Mutating a minibinder against an Iodobacter ciconiae monooxygenase

The target, an antibiotic biosynthesis monooxygenase from Iodobacter ciconiae: MVGPVSPPPSNSNKHRPHTMSMYIFATLESLPHTVEEVRAVLRNMAVSSRQEPGCLHYQLLQSAEQPTLLHVFEEYKDAESISAHQASPHYQNYRQIISDKLARQPSVTIMTSLLTDRSGH

The starting design, a minibinder of 90 residues: MKMFKNPFDLIIYILSSNLAEYEKDFVLEFFQNTLVIYKILAKGLSKEELIERYKRSYKKVSKKFESPELKKYVEIVYEYVLELIKEGKI

Folding the sequences together gives this model.
């Protein structure tokens, strides 16, 4: 493993030549009357998830044409970070709270990058 | 010895549990995501590396479950997938 390093160059000790990010695209569909509740729960999830050491990005999105469709785009530094996210107290609480507010089970797709050029060039 | 011959038997076992419905959904999601993740990782790791990485990851994750009943079923999923890896089926 290449060790992380620091500031002017990339990532000597704080970082690595990092190409192993894993991504999640999740879709939730609220019931017609729960959209605001689902948005609130997802905002709380975003706050907590962004504090996880392994969460590099967490974005909450709403379909412009169908307001009951909500999407989450997530980036984790490694597979273990996804497992840690799923096991977190905030994820477990989210699953409990959201369980009766959705039209169907969330769709979750785990992805890897096809493009590895993350450097400044 | 394997408790389950195939994934459908495991899924039925989870669905037949006394877990809350959202907990059943969680365990099934954990199972699916674990399969996807380790299938991806298998493309770049030896079987031995995959086993070691999976055991290490689970050891950290298992500490985060407070519900004994939920933890029981999460561990059953862990053992099933570990056996798949050992058998070269992932």
């Amino acid at each position: 493993m290449v060790g992380p390093v620091s500031p002017p160059p990339s990532n000597s000790n704080k970082h690595r030549p990092h190409t192993m990010s894993m991504y999640i695209f999740a879709t939730l569909e609220s019931l017609p009357h729960t959209v605001e509740e689902v948005r609130a729960v997802l905002r709380n999830m975003a706050v907590s998830s962004r504090q996880e050491p392994g969460c590099l990005h967490y974005q909450l999105l709403q379909s412009a044409e169908q307001p009951t469709l909500l999407h989450v785009f997530e980036e984790y530094k490694d597979a273990e970070s996804i497992s840690a996210h799923q096991a977190s107290p905030h994820y477990q609480n989210y699953r409990q709270i959201i369980s009766d507010k959705l039209a169907r089970q969330p769709s979750v797709t785990i992805m890897t990058s096809l493009l590895t050029d993350r450097s400044g060039h | 010895m394997k408790m389950f011959k195939n994934p459908f038997d495991l899924i039925i076992y989870i669905l037949s549990s006394n877990l809350a419905e959202y907990e059943k959904d969680f365990v099934l999601e954990f199972f699916q995501n674990t399969l996807v993740i380790y299938k991806i990782l298998a493309k770049g790791l030896s079987k031995e590396e995959l086993i070691e990485r999976y055991k290490r990851s689970y050891k950290k994750v298992s500490k985060k479950f407070e519900s004994p009943e939920l933890k029981k079923y999460v561990e059953i999923v862990y053992e099933y997938v570990l056996e798949l890896i050992k058998e070269g089926k992932i």

The site combined a helical stretch of the target, from Ala79 to Ser99, with strand residues such as Met22 and Ile110 and nearby loops. It offered both hydrophobic side chains and polar ones, including Glu80, Gln86 and Arg95. The binder laid its second helix across this surface, with its third helix alongside.

All structures and binding outcomes here were computed, and none was measured. Each variant was made from the working design, the best so far, and compared with it.

1. With N33K/R53Q, predicted binding was far weaker, and no reliable pose emerged. The binder's Asn33 had rested against target Ile110, and its Arg53 had formed a salt bridge with target Glu80. Placing a charge beside a hydrophobic residue and removing an ion pair could each have been costly, but their effects could not be separated.

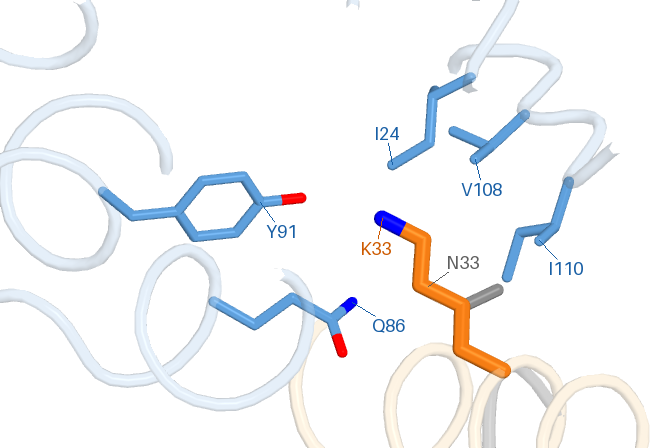
N33K, overlaid on the earlier pose near target Gln86, Val108 and Ile110, with the old side chain gray, the new one orange and target residues blue. Here and below, any dashes link polar atoms that lie close in one sampled model; the text counts only contacts that most of the models share.

2. D25Q ranked lower than the starting design. Asp25, on the binder's second helix, had hydrogen-bonded to Gln105 in a target loop. Glutamine still touched that residue but made no hydrogen bond, perhaps because the longer side chain was poorly placed for it.

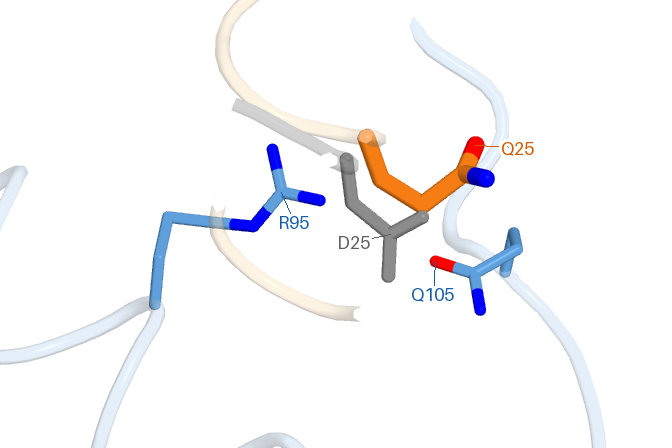
D25Q beside target Arg95 and Gln105.

3. N33M improved the modelled interface greatly and became the working design. Where asparagine had touched only target Ile110, methionine also reached Val108 and Gln86. A flexible, nonpolar side chain probably suited these hydrophobic strand residues better than an amide did. Elsewhere, binder Leu41 gained contact with target Met22, while binder Lys64 lost a backbone hydrogen bond with target Gln92.

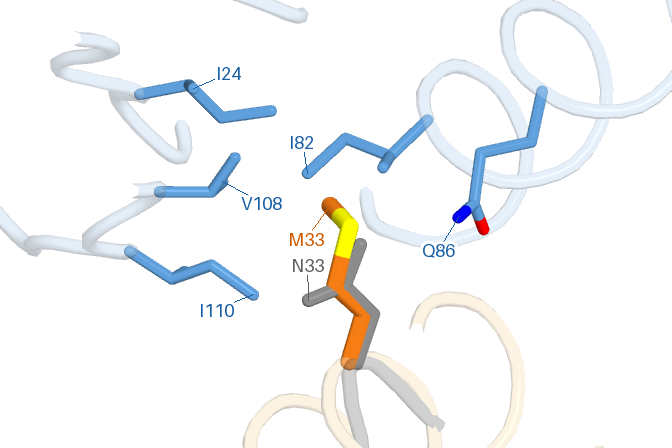
N33M among target Gln86, Val108 and Ile110.

4. Y22S was predicted to weaken binding. The binder's Tyr22 had lain against Arg95 and Gln96 on a target helix, and serine kept only Gln96. Binder Asp25 also lost touch with target Gln105, though Phe26 picked up target Gln92. The broad ring probably covered the long target side chains in a way serine could not.

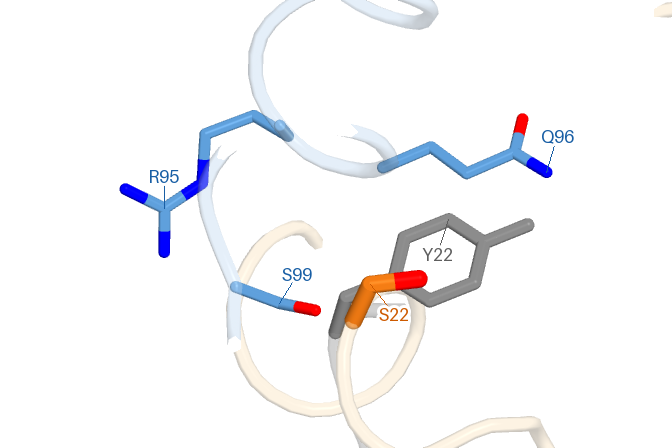
Y22S facing target Arg95, Gln96 and Ser99.

5. E29A ranked far lower, and the binder could no longer be placed with confidence. Its Glu29 had made a hydrogen bond to target Tyr91 and a salt bridge with target Arg95. Alanine could supply neither. Because this mutation stood alone, it suggested that the carboxylate was an important anchor.

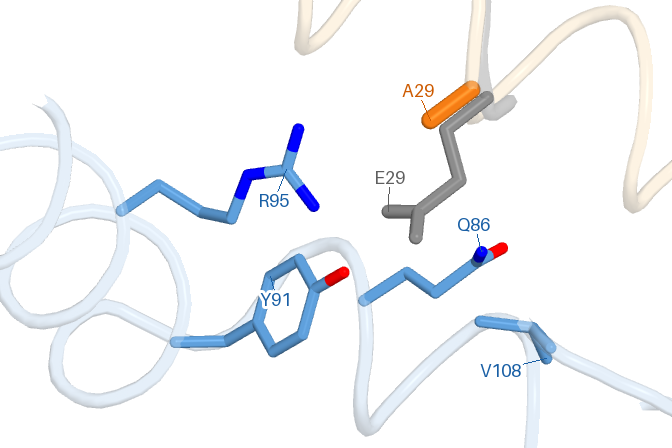
E29A near target Tyr91 and Arg95.

6. Under L41Y, the modelled interface deteriorated sharply. The binder's Leu41 had sat against target Met22 and Ala79. Tyrosine kept both, reached Glu80, and hydrogen-bonded to Glu80 and the backbone of Ala79. These contacts did not explain the result, although a bulky ring may have been awkward to accommodate.

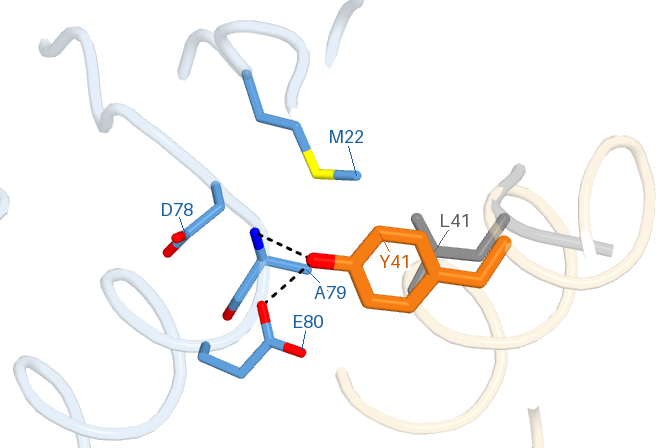
L41Y beside target Met22, Ala79 and Glu80.

7. Y22Q/E29Y left predicted binding much reduced, with no dependable pose. The binder gave up both the ring that had covered target Arg95 and Gln96 and the carboxylate that had engaged Tyr91 and Arg95. Tyrosine at 29 could not replace a negative charge, which fitted the E29A result, though Y22Q may also have contributed.

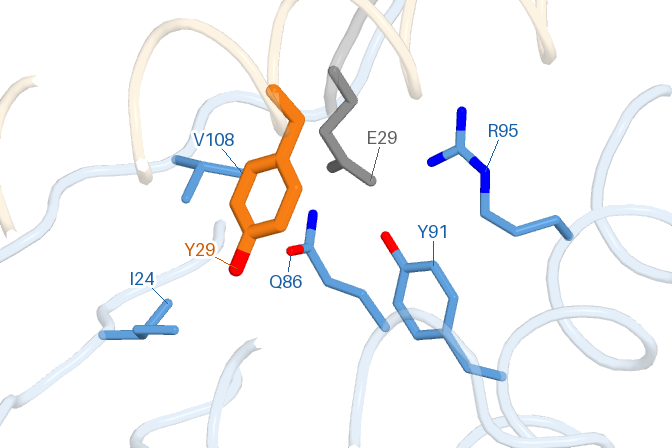
E29Y near target Gln86, Tyr91 and Arg95.

8. M33V/V36T was predicted to strengthen binding, and both mutations were carried forward. Binder Val33 held on to target Gln86 and Ile110 but no longer reached Val108, while Thr36 met Ile110 just as valine had. Position 33 thus stayed nonpolar and did not seem to need methionine's length. The contacts did not account for the gain, and neither mutation could be credited alone.

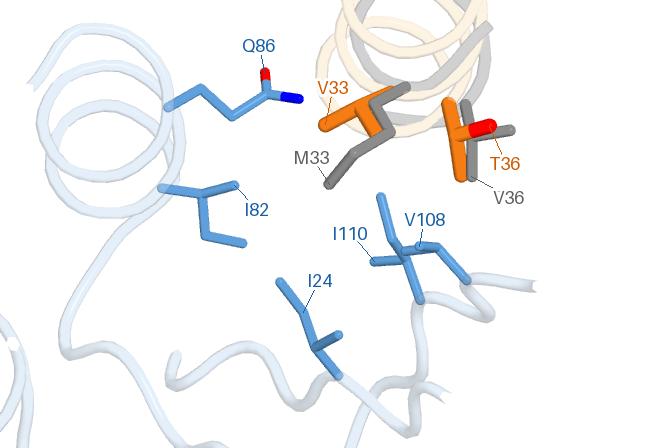
M33V and V36T near target Gln86, Val108 and Ile110.

9. For R53F, predicted binding was much weaker. Phenylalanine, on the binder's third helix, lay against target His18 and Glu80 but could not keep arginine's salt bridge to Glu80. Binder Lys60 formed a bridge there instead, Ser57 also met Glu80, and Leu41 reached target Pro17, while Ile37 lost target Ala79. The new contacts apparently did not compensate for removing the arginine.

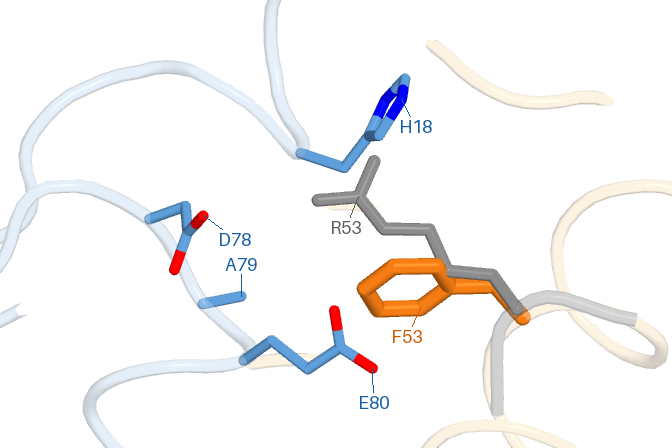
R53F beside target His18 and Glu80.

10. Y22F/V33A ranked far below the working design. At binder position 22, the ring shifted from target Gln96 and Ser99 to Arg95 and Gln96. At 33, alanine only grazed target Gln86 and Ile110, where valine had fitted against both. An underfilled space at 33 was a plausible cause, but loss of the tyrosine hydroxyl could not be ruled out.

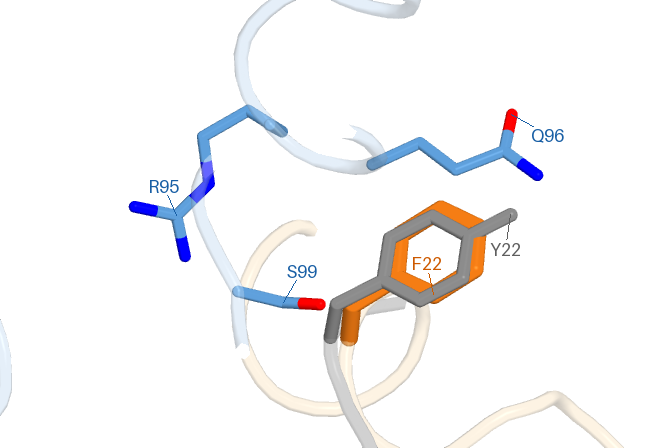
Y22F facing target Arg95, Gln96 and Ser99.

11. With Y22E/E29Y, the modelled interface deteriorated severely, and the pose became uncertain. Binder Tyr22 had been touching target Gln96 and Ser99, and Glu29 had been bonded to Tyr91 and Arg95. Supplying an acid at 22 did not make up for removing the one at 29, which suggested that the charge had to be precisely placed, although losing the ring at 22 may have mattered too.

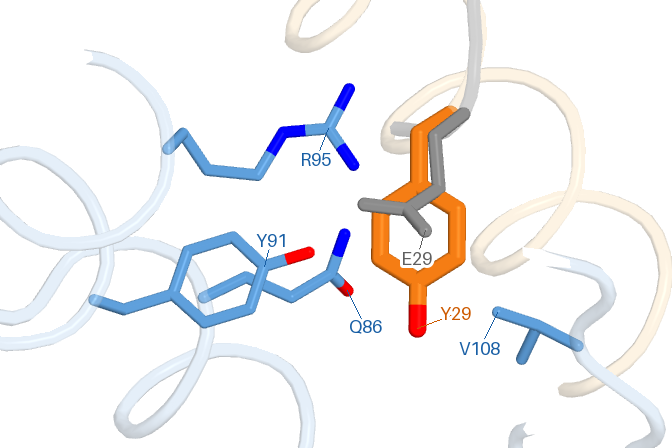
E29Y near target Tyr91, Arg95 and Val108.

12. F26R/L70M was predicted to weaken binding greatly and yielded no trustworthy pose. The binder's Phe26 had nestled against target Gln86 and Tyr91, whereas Leu70, on its fourth helix, had only brushed target Gln92. Replacing an aromatic ring with a positive charge near target Arg95 seemed the likelier problem, though it was not tested alone.

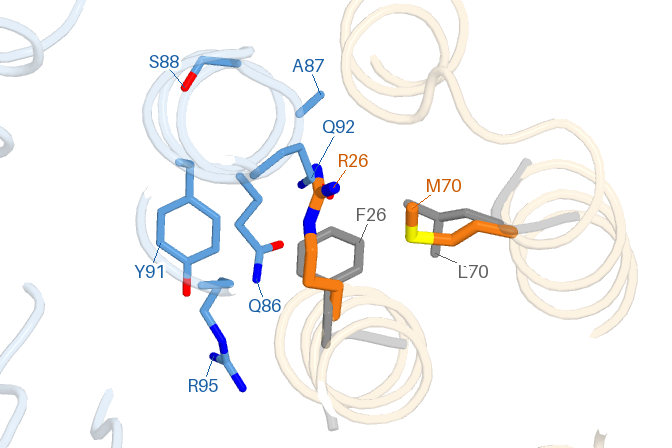
F26R and L70M, overlaid on the earlier pose near target Gln86, Tyr91, Gln92 and Arg95.

13. Predicted binding fell steeply with D25N/I37V. Binder Asn25 preserved the hydrogen bond to target Gln105, while Val37 kept target Met22 and Ala79 but fell short of Ile82. Shortening residue 37 may have loosened the hydrophobic fit. Removing the charge at 25, as D25Q had also done, was another possible cause.

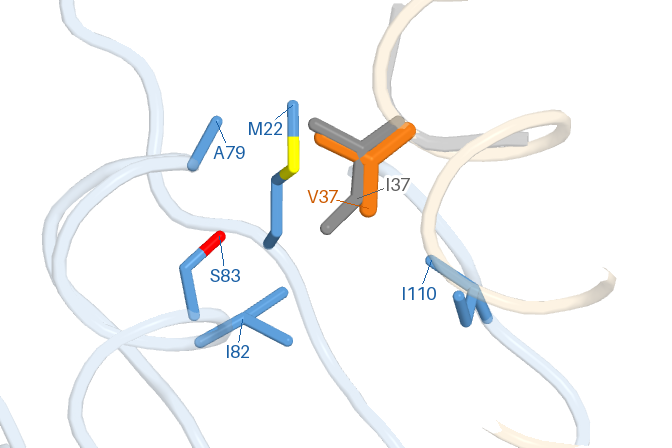
I37V among target Met22, Ala79 and Ile82.

14. V33K/I37L ranked far lower, without a credible pose. Binder Val33 had contacted target Gln86 and Ile110, and Ile37 had contacted Met22, Ala79 and Ile82. Leucine preserved the size and nonpolar character of 37, so suspicion fell on the charge at 33. Lysine there had also accompanied the loss of a reliable pose in variant 1, although neither variant isolated it.

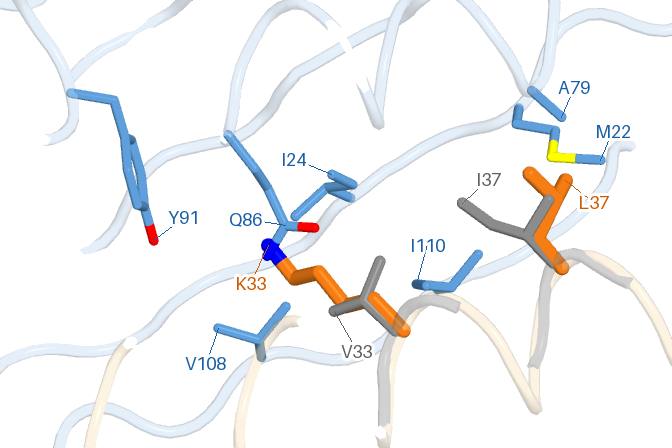
V33K and I37L, overlaid on the earlier pose near target Met22, Ala79, Gln86 and Ile110.

15. I37M/L45F improved predicted binding, and the pair entered the working design. Binder Met37 touched the same target residues as isoleucine, Met22, Ala79 and Ile82, while loop position 45 had no consistent target contact before or after. Binder Glu29 gained target Val108 and Ser57 gained Glu80, but Leu41 lost Ala79. The helices may have settled a little differently, though which mutation helped remained unresolved.

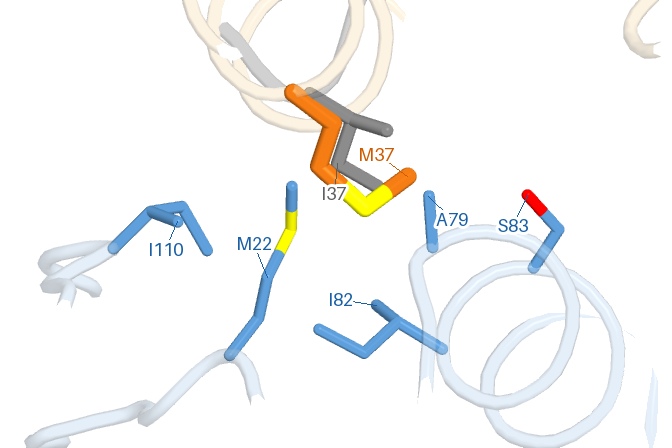
I37M among target Met22, Ala79 and Ile82.

16. With F26Y, predicted binding was weaker. Binder Phe26 had been surrounded by target Gln86, Tyr91, Gln92 and Arg95. Tyrosine hydrogen-bonded to the Gln86 backbone but stayed packed only against Tyr91. Binder Phe30 also lost target Gln86, while Lys64 regained its backbone hydrogen bond with Gln92. The new bonds may not have repaid the lost packing.

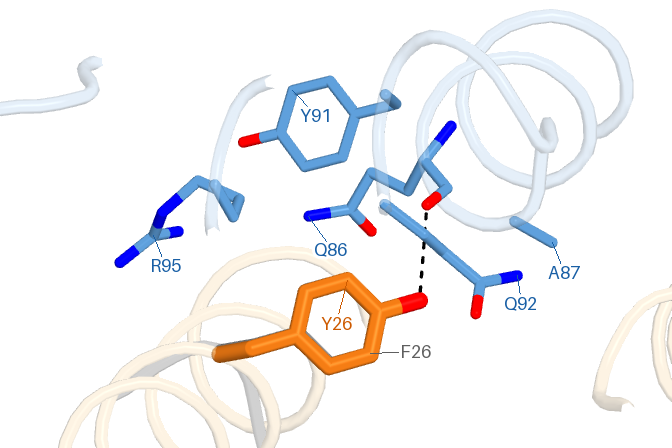
F26Y among target Gln86, Tyr91, Gln92 and Arg95.

17. F26K/E29T ranked much lower, and the binder adopted a different pose. Its Lys26 merely skimmed target Glu65, and Thr29 skimmed target Leu69 and His71. Removing both the ring and the carboxylate that had engaged target Tyr91 and Arg95 probably left too little to hold the original arrangement.

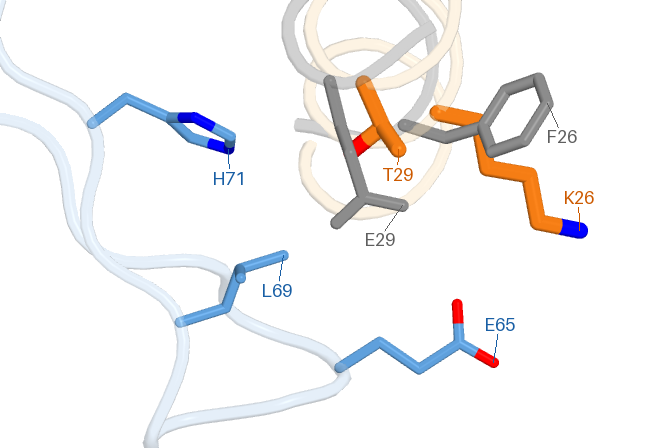
F26K and E29T near target Glu65, Leu69 and His71, with the old binder overlaid on the new pose.

18. E21K/F26Y left predicted binding essentially unchanged, and the working design stayed as it was. Binder Lys21 lightly touched target Gln105, where glutamate had made no lasting contact. Tyr26 again bonded to the target's Gln86 backbone, now packing against Gln86 as well as Tyr91. Binder Lys64 and Phe30 changed as in variant 16, and Tyr22 lost target Ser99. Since F26Y alone had ranked lower, E21K may have offset a modest cost, though its faint contact hardly explained how.

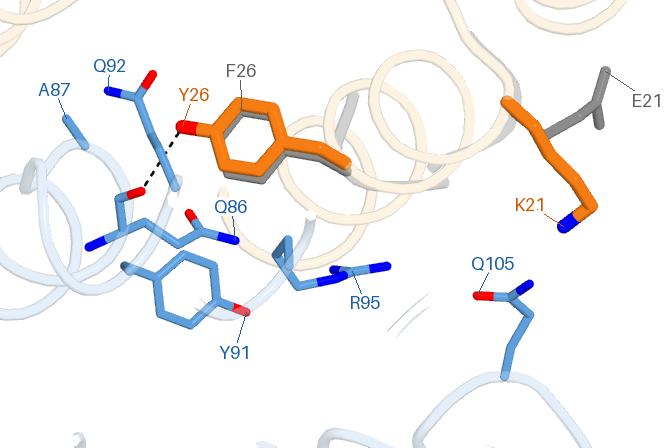
E21K and F26Y near target Gln86, Tyr91 and Gln105.

19. M37L/K64N ranked about level with the working design and was not adopted. Binder Leu37 kept target Met22, Ala79 and Ile82 and added Ile110, while Asn64 stayed against Ala87 and added a backbone hydrogen bond with Gln92. Among other shifts, binder Glu29 traded contact with target Val108 for a hydrogen bond to Gln86, and Gln32 lost its bond to the Val108 backbone. Leucine appeared acceptable at 37, supporting the suspicion of lysine in variant 14.

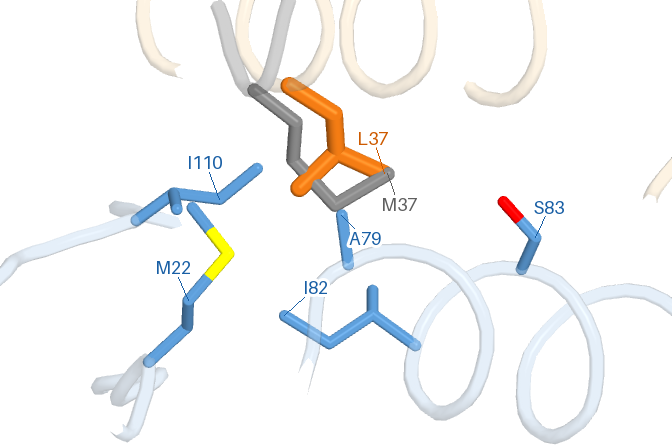
M37L among target Met22, Ala79, Ile82 and Ile110.

The best design overall was variant 15, which differed from the start by N33V/V36T/I37M/L45F. It ranked far higher than the starting design, and its interface was predicted with confidence.

Its sequence: MKMFKNPFDLIIYILSSNLAEYEKDFVLEFFQVTLTMYKILAKGFSKEELIERYKRSYKKVSKKFESPELKKYVEIVYEYVLELIKEGKI

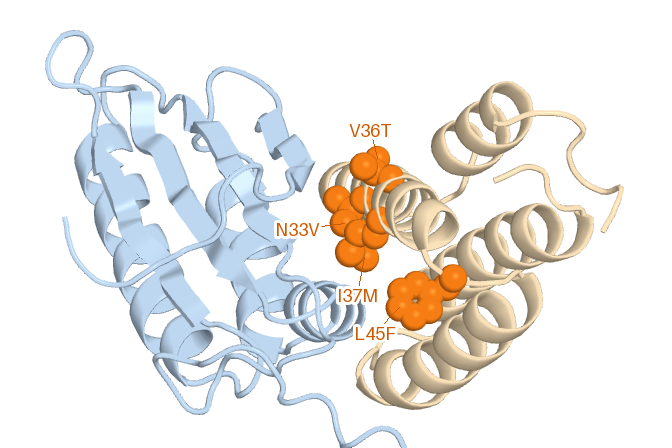
The whole final complex, with the target pale blue, the binder pale orange and the side chains that differ from the start as orange spheres.

Taken together, the predictions favored a nonpolar patch on the binder, flanked by well-placed charges. Position 33, facing target Gln86 and Ile110, did well with methionine or valine, and N33M was the only mutation to raise the ranking on its own. Position 37 suited methionine, leucine or isoleucine against target Met22, Ala79 and Ile82. Binder Thr36, Ile40 and Leu41 completed the cover over the target's strands. On either side, the predictions favored glutamate at 29 for target Tyr91 and Arg95, and arginine at 53 for target Glu80. They also preferred aromatic rings against the target's helical surface, tyrosine at 22 and phenylalanine at 26, along with aspartate at 25 beside target Gln105.

The clearest things to avoid were removing the charge at binder position 29 or 53 and putting tyrosine at 41, followed by serine at 22 and glutamine at 25. Lysine or alanine at 33, valine at 37 and a positive charge at 26 were also suspect, though each appeared only alongside another mutation. Extra hydrogen bonds did not by themselves ensure stronger predicted binding, which seemed to depend more on keeping the charged anchors and fitting the nonpolar side chains between them.